Designing a minibinder against a Nitrosopumilaceae photolyase/cryptochrome domain

The target is a photolyase/cryptochrome alpha/beta domain-containing protein from Nitrosopumilaceae, and the sequence used may be just one domain of it.

Target sequence: MSKYKKTLFIFRRDLRLEDNTGLIYALKNSNEVIPCFILDIDILGNLKKSRLRIKFLNESLKDLNEQLIKRKTNLRIFRGRSEEIIEKIILENKIDGVFLNGDYTKFAQLKENKIKKICNQKKYRF

Starting binder, 63 residues: SEERERAVFRESRRAYEEFREAGGEDDDEAYERFYERLERIFRKYGAPEEDIPYYIIQLVLSA

This is the structural model for those sequences.
């Protein structure tokens, strides 16, 4: 019996299945895991600077999605402010857990703290 | 609109097919032409500039 019914796993820089500690934990503890990648305004702004950056990201996302399809799911791609998108996904899909790997960059930690506030305010686990 | 969406789909599929015929991901010039063409298609049909990378990513993942 899994601890969670339906959870969201948010890929960031960890666009791979191998050695993905947060994903492994979500899979072991959830009946269903919705994998996603969120194109927020900072990522989109960086991508506009170079078509080669778009190419590299697309290649990584495509490879990841092919692996997810073999596991009978698919990668969800969203755009917008991460906290708003996550809140919408939680409500629309009845998500009872949100997982992601930690990131040591100052910018990534700020986003993580905002996500934790949303989960606490909505009484969802983070 | 549905007509706009169908036109975007058709033009984008044609661009993707030409990209694959030109050597695909192994040819940087083909990649540049493909992405440049996709940017023009999405601009033509009114996509905001900040969203164009998202639309390109969605199209490539669905192909």
């Amino acid at each position: 019996m899994s601890k969670y019914k339906k959870t969201l796993f948010i890929f960031r820089r960890d666009l791979r299945l191998e050695d993905n500690t947060g994903l492994i934990y979500a899979l072991k503890n959830s009946n269903e895991v919705i994998p996603c990648f969120i194109l927020d305004i900072d990522i989109l702004g960086n991508l506009k600077k170079s078509r080669l950056r778009i190419k590299f990201l697309n290649e990584s996302l495509k490879d990841l999605n092919e692996q997810l399809i073999k596991r009978k799911t698919n990668l969800r791609i969203f755009r917008g402010r991460s906290e708003e998108i996550i809140e919408k996904i939680i409500l629309e899909n009845k998500i009872d857990g949100v997982f992601l790997n930690g990131d040591y960059t100052k910018f990534a930690q700020l986003k993580e703290n905002k996500i934790k506030k949303i989960c606490n305010q909505k009484k969802y686990r983070f | 609109s549905e007509e706009r969406e169908r036109a975007v789909f058709r033009e984008s599929r044609r661009a993707y097919e030409e990209f694959r015929e030109a050597g695909g991901e192994d040819d940087d010039e083909a990649y540049e032409r493909f992405y440049e063409r996709l940017e023009r298609i999405f601009r033509k049909y009114g996509a905001p500039e900040e969203d164009i990378p998202y639309y390109i990513i969605q199209l490539v993942l669905s192909a």

The site combines a helical stretch of the target, from L44 to N65, with the strand residues L39, I77 and R79. It mixes hydrophobic side chains with charged ones such as R51, K55 and K62. The starting binder sets helix 2 against target R51, I54 and K55, and helix 3 against target N58 and the strands.

All structures and effects described here come from computation, and none has been checked by experiment. Substitutions are always in the binder, and each variant is built on and compared with the incumbent, the best design up to that point.

The P53→D + L61→I variant is predicted to leave the binder about as able to bind the target. In helix 3, binder P53 rests on target L47, K48 and I54, whereas the aspartate only grazes target L44. Binder I61 keeps the leucine's contacts with target L61 and I77 and trades K62 for N65. The proline's packing seems dispensable here, and the starting design remains the incumbent.

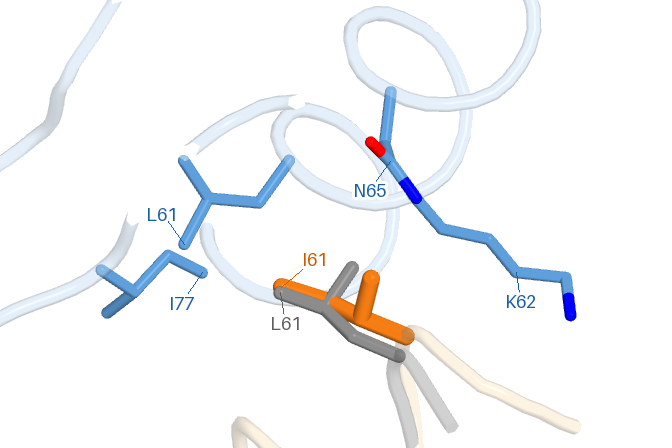
L61→I beside target L61, K62, N65 and I77, with the old side chain in gray, the new one in orange and target residues in blue. Here and below, any dashes link polar atoms that lie close in one sampled model; the text goes by what most predictions agree on, which may be fewer bonds.

What is modeled next is Y31→R + Y54→H, and it appears to impair binding. Binder Y31 in helix 2 lies against target K55, and Y54 in helix 3 covers target L39, I77, F78 and R79. The variant cannot be placed reliably on the target. An arginine facing a lysine could be repelled, and histidine offers less hydrophobic surface, but the two effects cannot be separated.

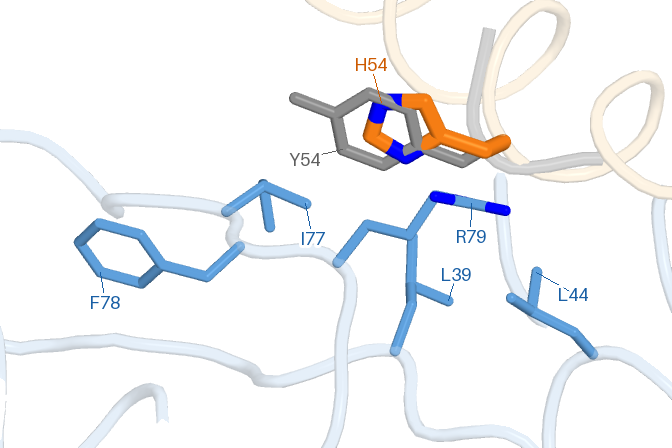
Y54→H with target L39, I77, F78 and R79.

Predicted binding with Y55→M + I57→M worsens. Binder Y55 hydrogen-bonds to target R79, and binder I57 packs against target L39 and N58. Methionine lacks both the tyrosine's hydroxyl and the isoleucine's compact, branched shape. Either loss might matter, but the position of the variant is too uncertain to tell.

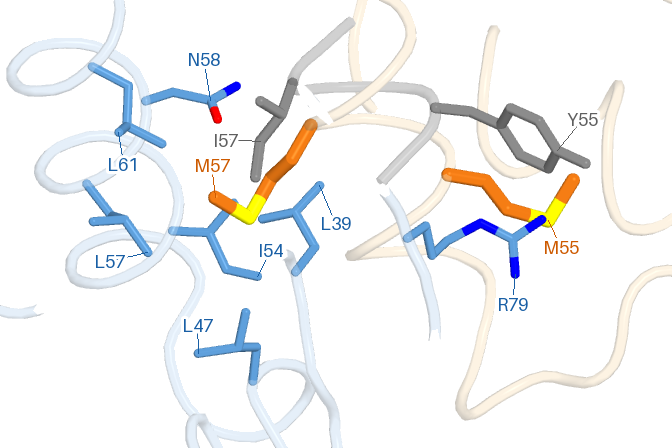
I57→M and Y55→M with target L39, N58, L61 and R79.

Judged against the incumbent, Y31→F + E32→D + V60→T confers greatly improved binding in the model. Binder F31 still lies on target K55, now without a hydroxyl, and the shorter D32 keeps the salt bridge to target R51. In helix 3, T60 preserves the valine's packing on target N58, adds a hydrogen bond to it and reaches K62. Threonine plausibly suits this polar spot because it has valine's shape plus a hydroxyl, though the credit belongs to the set.

Nearby, binder I56 gains contact with target N58 and binder I57 with target L61 and I77, while the hydrogen bonds from binder Y35 and Y55 disappear. This variant becomes the incumbent.

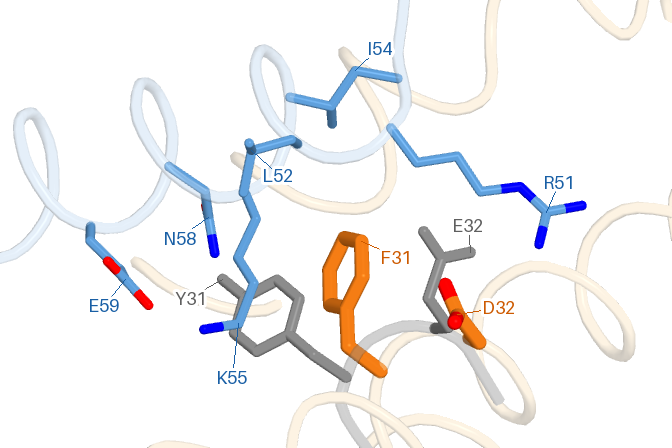
Y31→F and E32→D with target R51, I54, K55 and N58.

Provided F19→Y + E36→D + Q58→M is present, the binder's hold on the target is expected to tighten. Binder Y19 in helix 1 just reaches target K55, and D36 in helix 2 maintains the salt bridge to target R51. In helix 3, M58 packs on target I77, which the glutamine only skimmed, a reasonable match of nonpolar side chains. Binder D32 also gains a backbone hydrogen bond with R51. All three substitutions are carried forward.

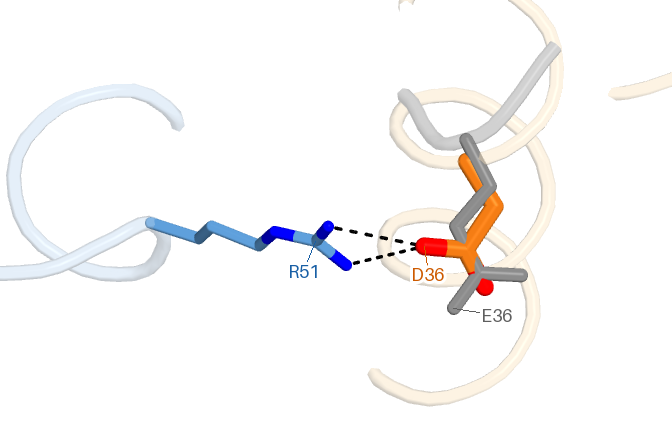
E36→D with target R51.

The E11→D + E29→A + P53→L variant is predicted to bind about as well as the incumbent. Binder positions 11 and 29 have no lasting contact with the target before or after. L53 packs on target L39 where the proline packed on I54, so one hydrophobic contact may simply replace another. The incumbent stays.

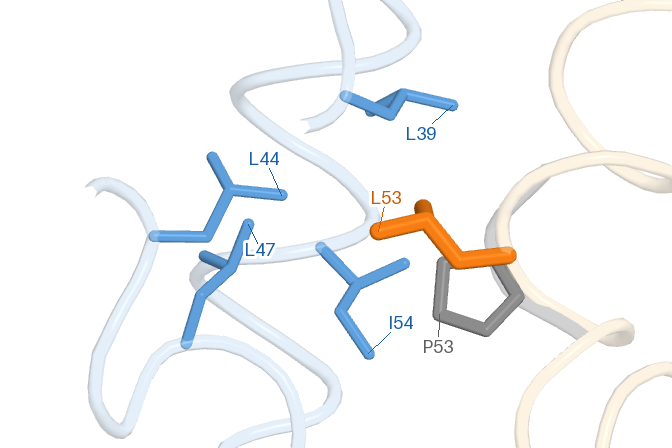
P53→L with target L39, L44, L47 and I54.

When Y19→S + E25→R + Y54→V is modeled, it appears to leave binding essentially unaffected. Binder S19 gives up a marginal contact with target K55. The loop residue E25 has a backbone hydrogen bond with target K55 and a salt bridge to K62, but also presses against the like-charged E59; arginine loses all of these, so benefit and cost may cancel. Binder V54 retains target L39 and R79 but not I77, suggesting that a smaller hydrophobic group can serve. None of these is kept.

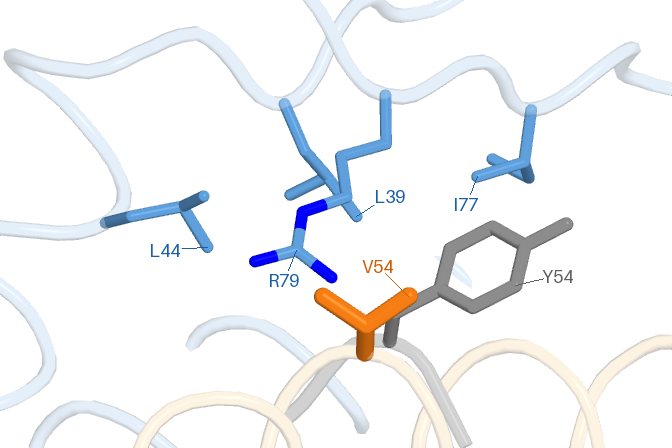
Y54→V with target L39, I77 and R79.

Computed binding with E39→Y + E50→A + L61→F worsens sharply, and no dependable complex emerges. The tyrosine removes binder E39's salt bridge to target R51, while the alanine replaces a residue that only brushes target L44 and K48. Binder L61 sits among target K62, N65 and I77, where a rigid ring may fit poorly. The lost charge and the added bulk are both plausible causes.

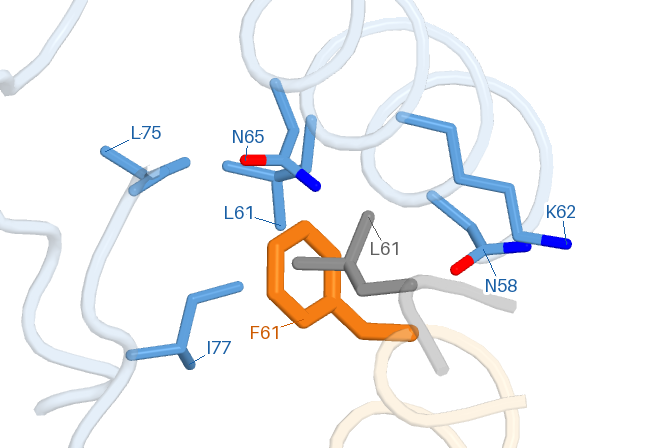
L61→F with target L61, K62, N65 and I77.

Set against the incumbent, E2→D + A30→L + D32→Q confers no real change in predicted binding. Binder positions 2 and 30 stay clear of the target. Q32 replaces the aspartate's salt bridge to target R51 with a hydrogen bond and packing. A neutral polar group seems sufficient here, perhaps because binder D36 and E39 still supply negative charge. The incumbent is unchanged.

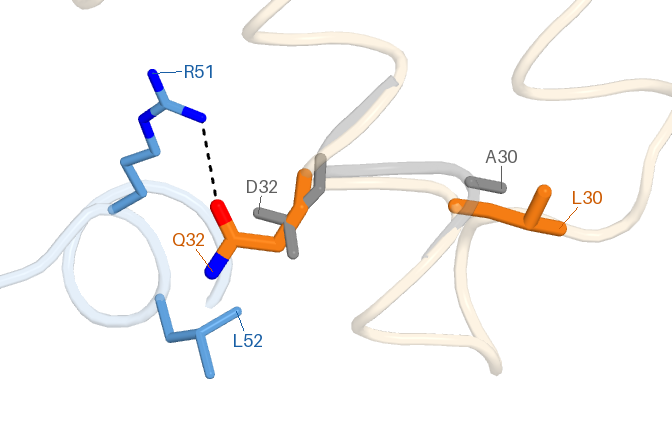
D32→Q and A30→L with target R51 and L52.

With E25→I + D36→A + I57→E, the modeled hold on the target loosens greatly, and the binder docks in a different way. Binder A36 loses the salt bridge to target R51. Position 57, previously against target L39, L61 and I77, now pairs its glutamate with R51, while binder I25 moves onto target L44, L47, R53 and L57. Burying a charge in the hydrophobic patch would be costly, which may explain the rearrangement.

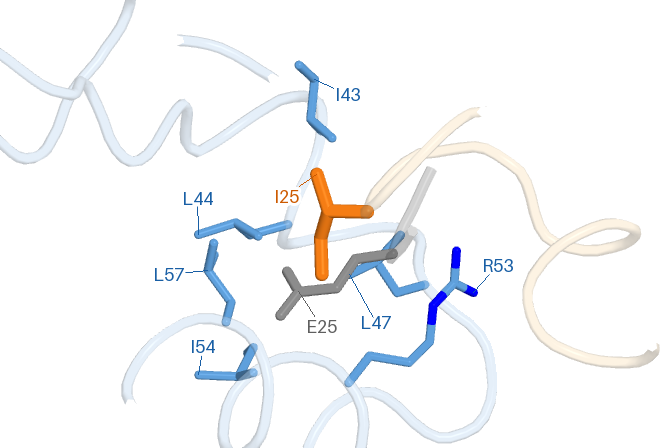
E25→I with target L44, L47, R53 and L57, the old binder laid onto the new pose.

The E25→K + Y35→K + Y54→E variant is predicted to be much less able to bind, and its placement is unresolved. Binder Y35 in helix 2 normally packs on target R51 and I54, so lysine removes a ring and brings positive charge toward the arginine. E54 puts a charge where the tyrosine covered target L39 and I77. K25 forfeits the acid paired with target K62, although the earlier tolerance of arginine there makes the other substitutions likelier causes.

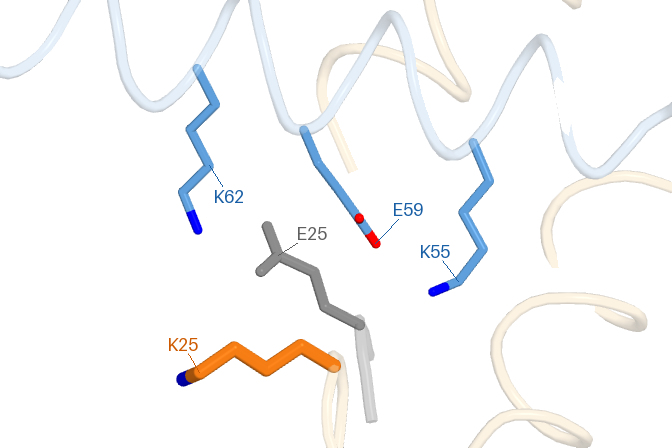
E25→K with target K55, E59 and K62, the variant laid onto the earlier design's pose.

In the model, F31→H + D36→W appears to impair binding severely. Binder F31 lies along target R51 and K55, whose long side chains offer nonpolar surface that probably suits phenylalanine better than histidine. Tryptophan replaces binder D36's salt bridge to R51 with neutral bulk. No trustworthy arrangement is found, so these remain inferences from the incumbent.

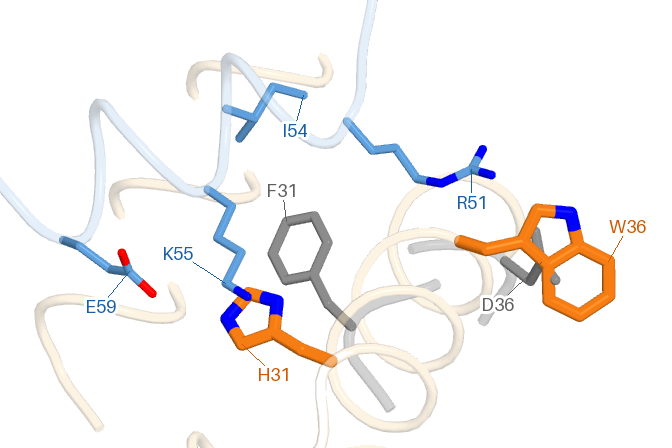
F31→H and D36→W with target R51, I54 and K55.

Expected binding with E25→I + P53→Y + Y54→Q worsens greatly. Binder I25 keeps the backbone hydrogen bond with target K55 but loses the salt bridge to K62. Y53 spreads onto target L44 and K48 as well as I54. Binder Q54 still touches target L39 and R79, but both it and binder M58 lose I77. Since valine at 54 also missed I77 without harm, glutamine's polarity or the wider uncovering of I77 may matter more.

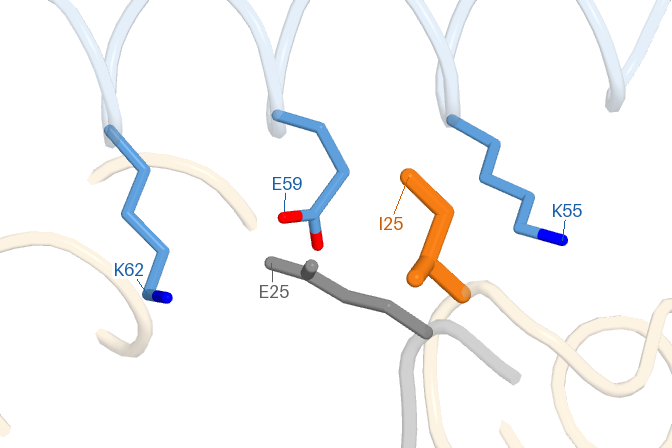
E25→I with target K55, E59 and K62.

Relative to the incumbent, F31→I + E50→Q + P53→M is predicted to confer greatly diminished binding. Binder I31 retains target K55 but loses R51, and binder E25 loses its backbone hydrogen bond with K55. Q50 settles on target K48, and M53 reaches L39, L47 and K48 besides I54. The broader packing from helix 3 does not rescue the variant, possibly because the flat ring at 31 is worth more.

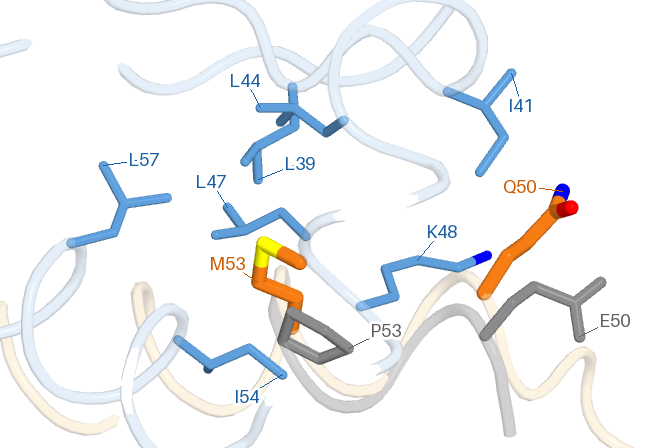
P53→M and E50→Q with target L39, L47, K48 and I54.

Provided E11→D + L59→V is present, the predicted hold on the target tightens. Neither binder position, 11 in helix 1 or 59 in helix 3, makes a persistent target contact before or after. The only new feature is binder E25 approaching the like-charged target D63, so the contacts do not explain the gain. E11→D also appeared in an earlier neutral variant, which hints at L59→V without isolating it. Both are carried into the new incumbent.

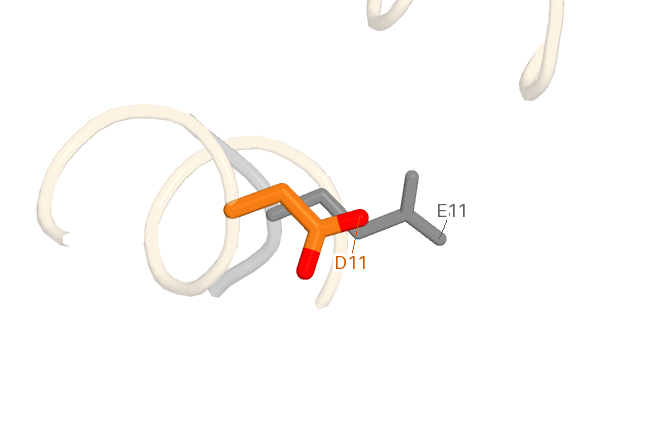
E11→D, with no target residue close enough to be drawn.

The Y35→D + I57→S variant is computed to leave the binder far less able to bind, with no convincing placement on the target. Binder Y35 covers target R51 and I54, and binder I57 covers target L39, L61 and I77. Small polar replacements probably strip hydrophobic packing from both helices. Any attraction between the new aspartate and R51 seems insufficient to compensate.

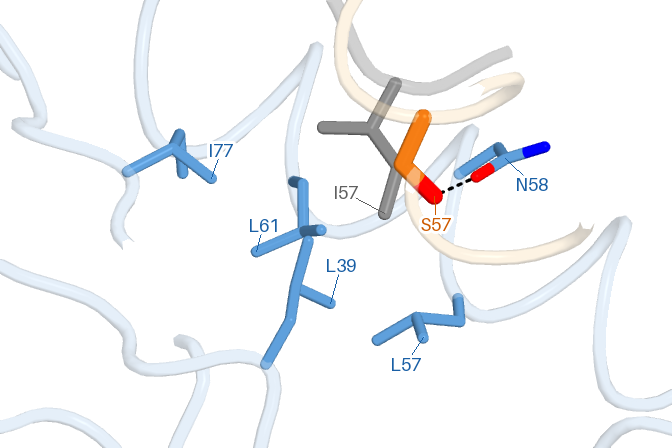
I57→S with target L39, L61 and I77.

Modeling F31→Y + D36→K + L61→I suggests that it strongly impairs binding. Binder Y31 gains a hydrogen bond to target N58 but keeps only K55 of the phenylalanine's packing on R51, I54 and K55. K36 hardly reaches target R51, and the salt bridge is gone, as is binder E25's to K62. Binder I61 exchanges target N65 for target L61. That substitution was tolerated earlier, so the charge reversal and the restored hydroxyl are the stronger suspects.

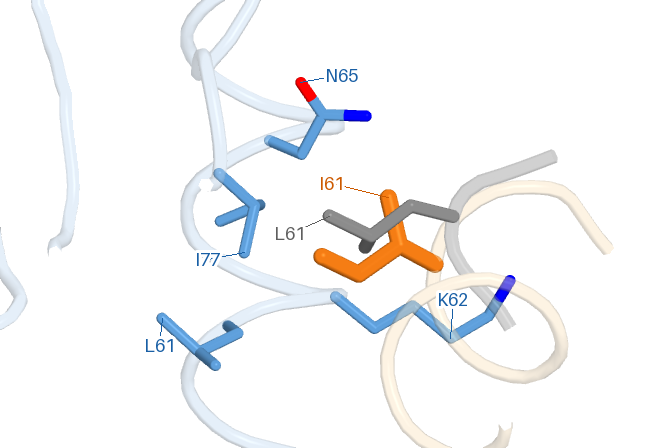
L61→I with target L61, K62, N65 and I77.

Modeled binding with Y16→M + F31→W + T60→R worsens steeply. Binder Y16 in helix 1 has only a glancing contact with target K62. Tryptophan may be too large for binder F31's place against target R51, I54 and K55. Arginine removes the threonine hydroxyl that bonds to target N58 and brings positive charge near K62. The resulting complex is too uncertain to distinguish these explanations.

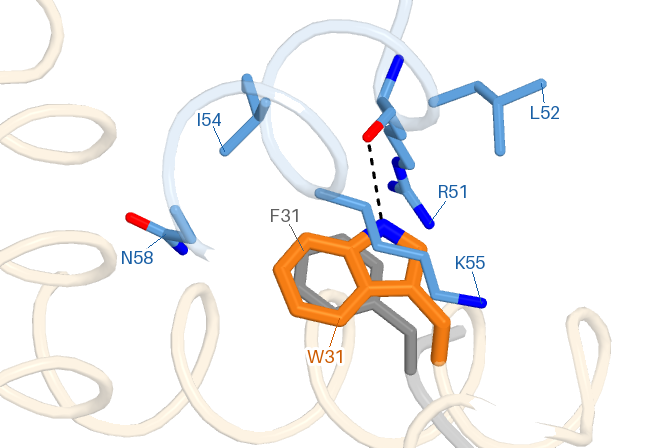
F31→W with target R51, I54, K55 and N58.

Compared with the incumbent, F31→Y + D51→Y + I57→V confers much weaker predicted binding. Binder Y31 hydrogen-bonds to the target backbone at R51 and K55 but leaves I54. In helix 3, Y51 replaces a salt bridge to target R79 with packing on L44 and R79, while binder E5 picks up an R79 salt bridge. The shorter V57 keeps target L61 and I77 but no longer reaches L39. The new polar contacts apparently fail to offset what is lost.

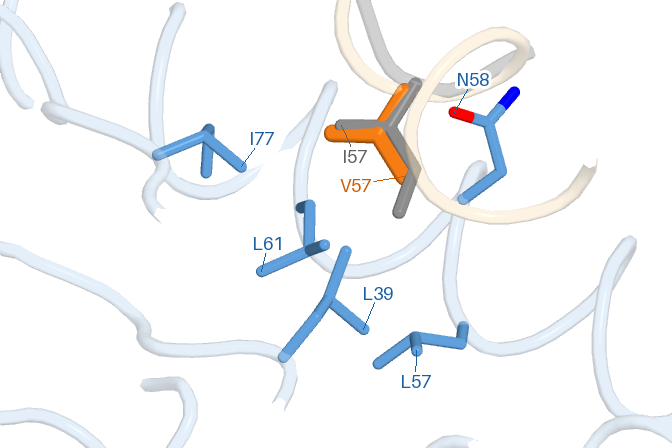
I57→V with target L39, L61 and I77.

The best design overall carries E11→D + F19→Y + Y31→F + E32→D + E36→D + Q58→M + L59→V + V60→T. It is predicted to bind far better than the starting design, and its interface is modeled with confidence.

Final sequence: SEERERAVFRDSRRAYEEYREAGGEDDDEAFDRFYDRLERIFRKYGAPEEDIPYYIIMVTLSA

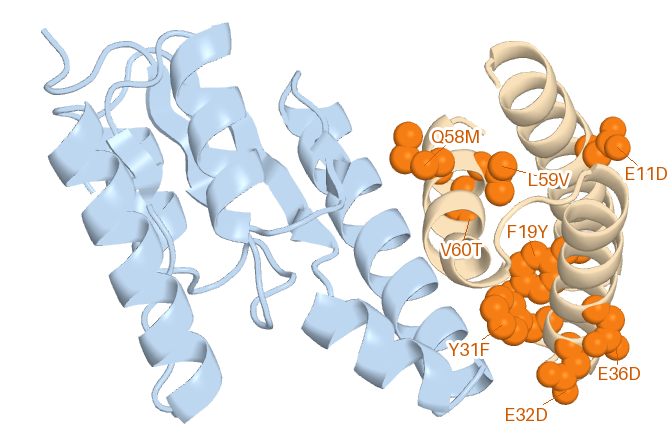
The whole final complex, with the target in pale blue, the binder in pale orange and side chains that differ from the start as orange spheres.

The predictions favor a hydrophobic face on binder helix 3 over target L39, L61 and I77, with isoleucine at 57, tyrosine or perhaps valine at 54, methionine at 58 and leucine at 61. Threonine at binder 60 supplies a hydrogen bond to target N58. On helix 2 they favor F31 and Y35 lying against target R51 and I54, with F31 also on K55. Acidic side chains meet the target's positive charges: binder D32, D36 and E39 at R51, D28 at K55 and D51 at R79. Binder positions 25, 32 and 53 allow some variation, although tyrosine and methionine at 53 appear only in poor variants.

Because substitutions come in groups, the cautions are inferences. The predictions disfavor polar or charged residues at binder 54 and 57, loss of the ring at 35, loss of the acid at 36, and bulky replacements at 60 and 61. Every variant that replaces F31 or I57 also fares worse, even with a close relative, so those side chains are best preserved.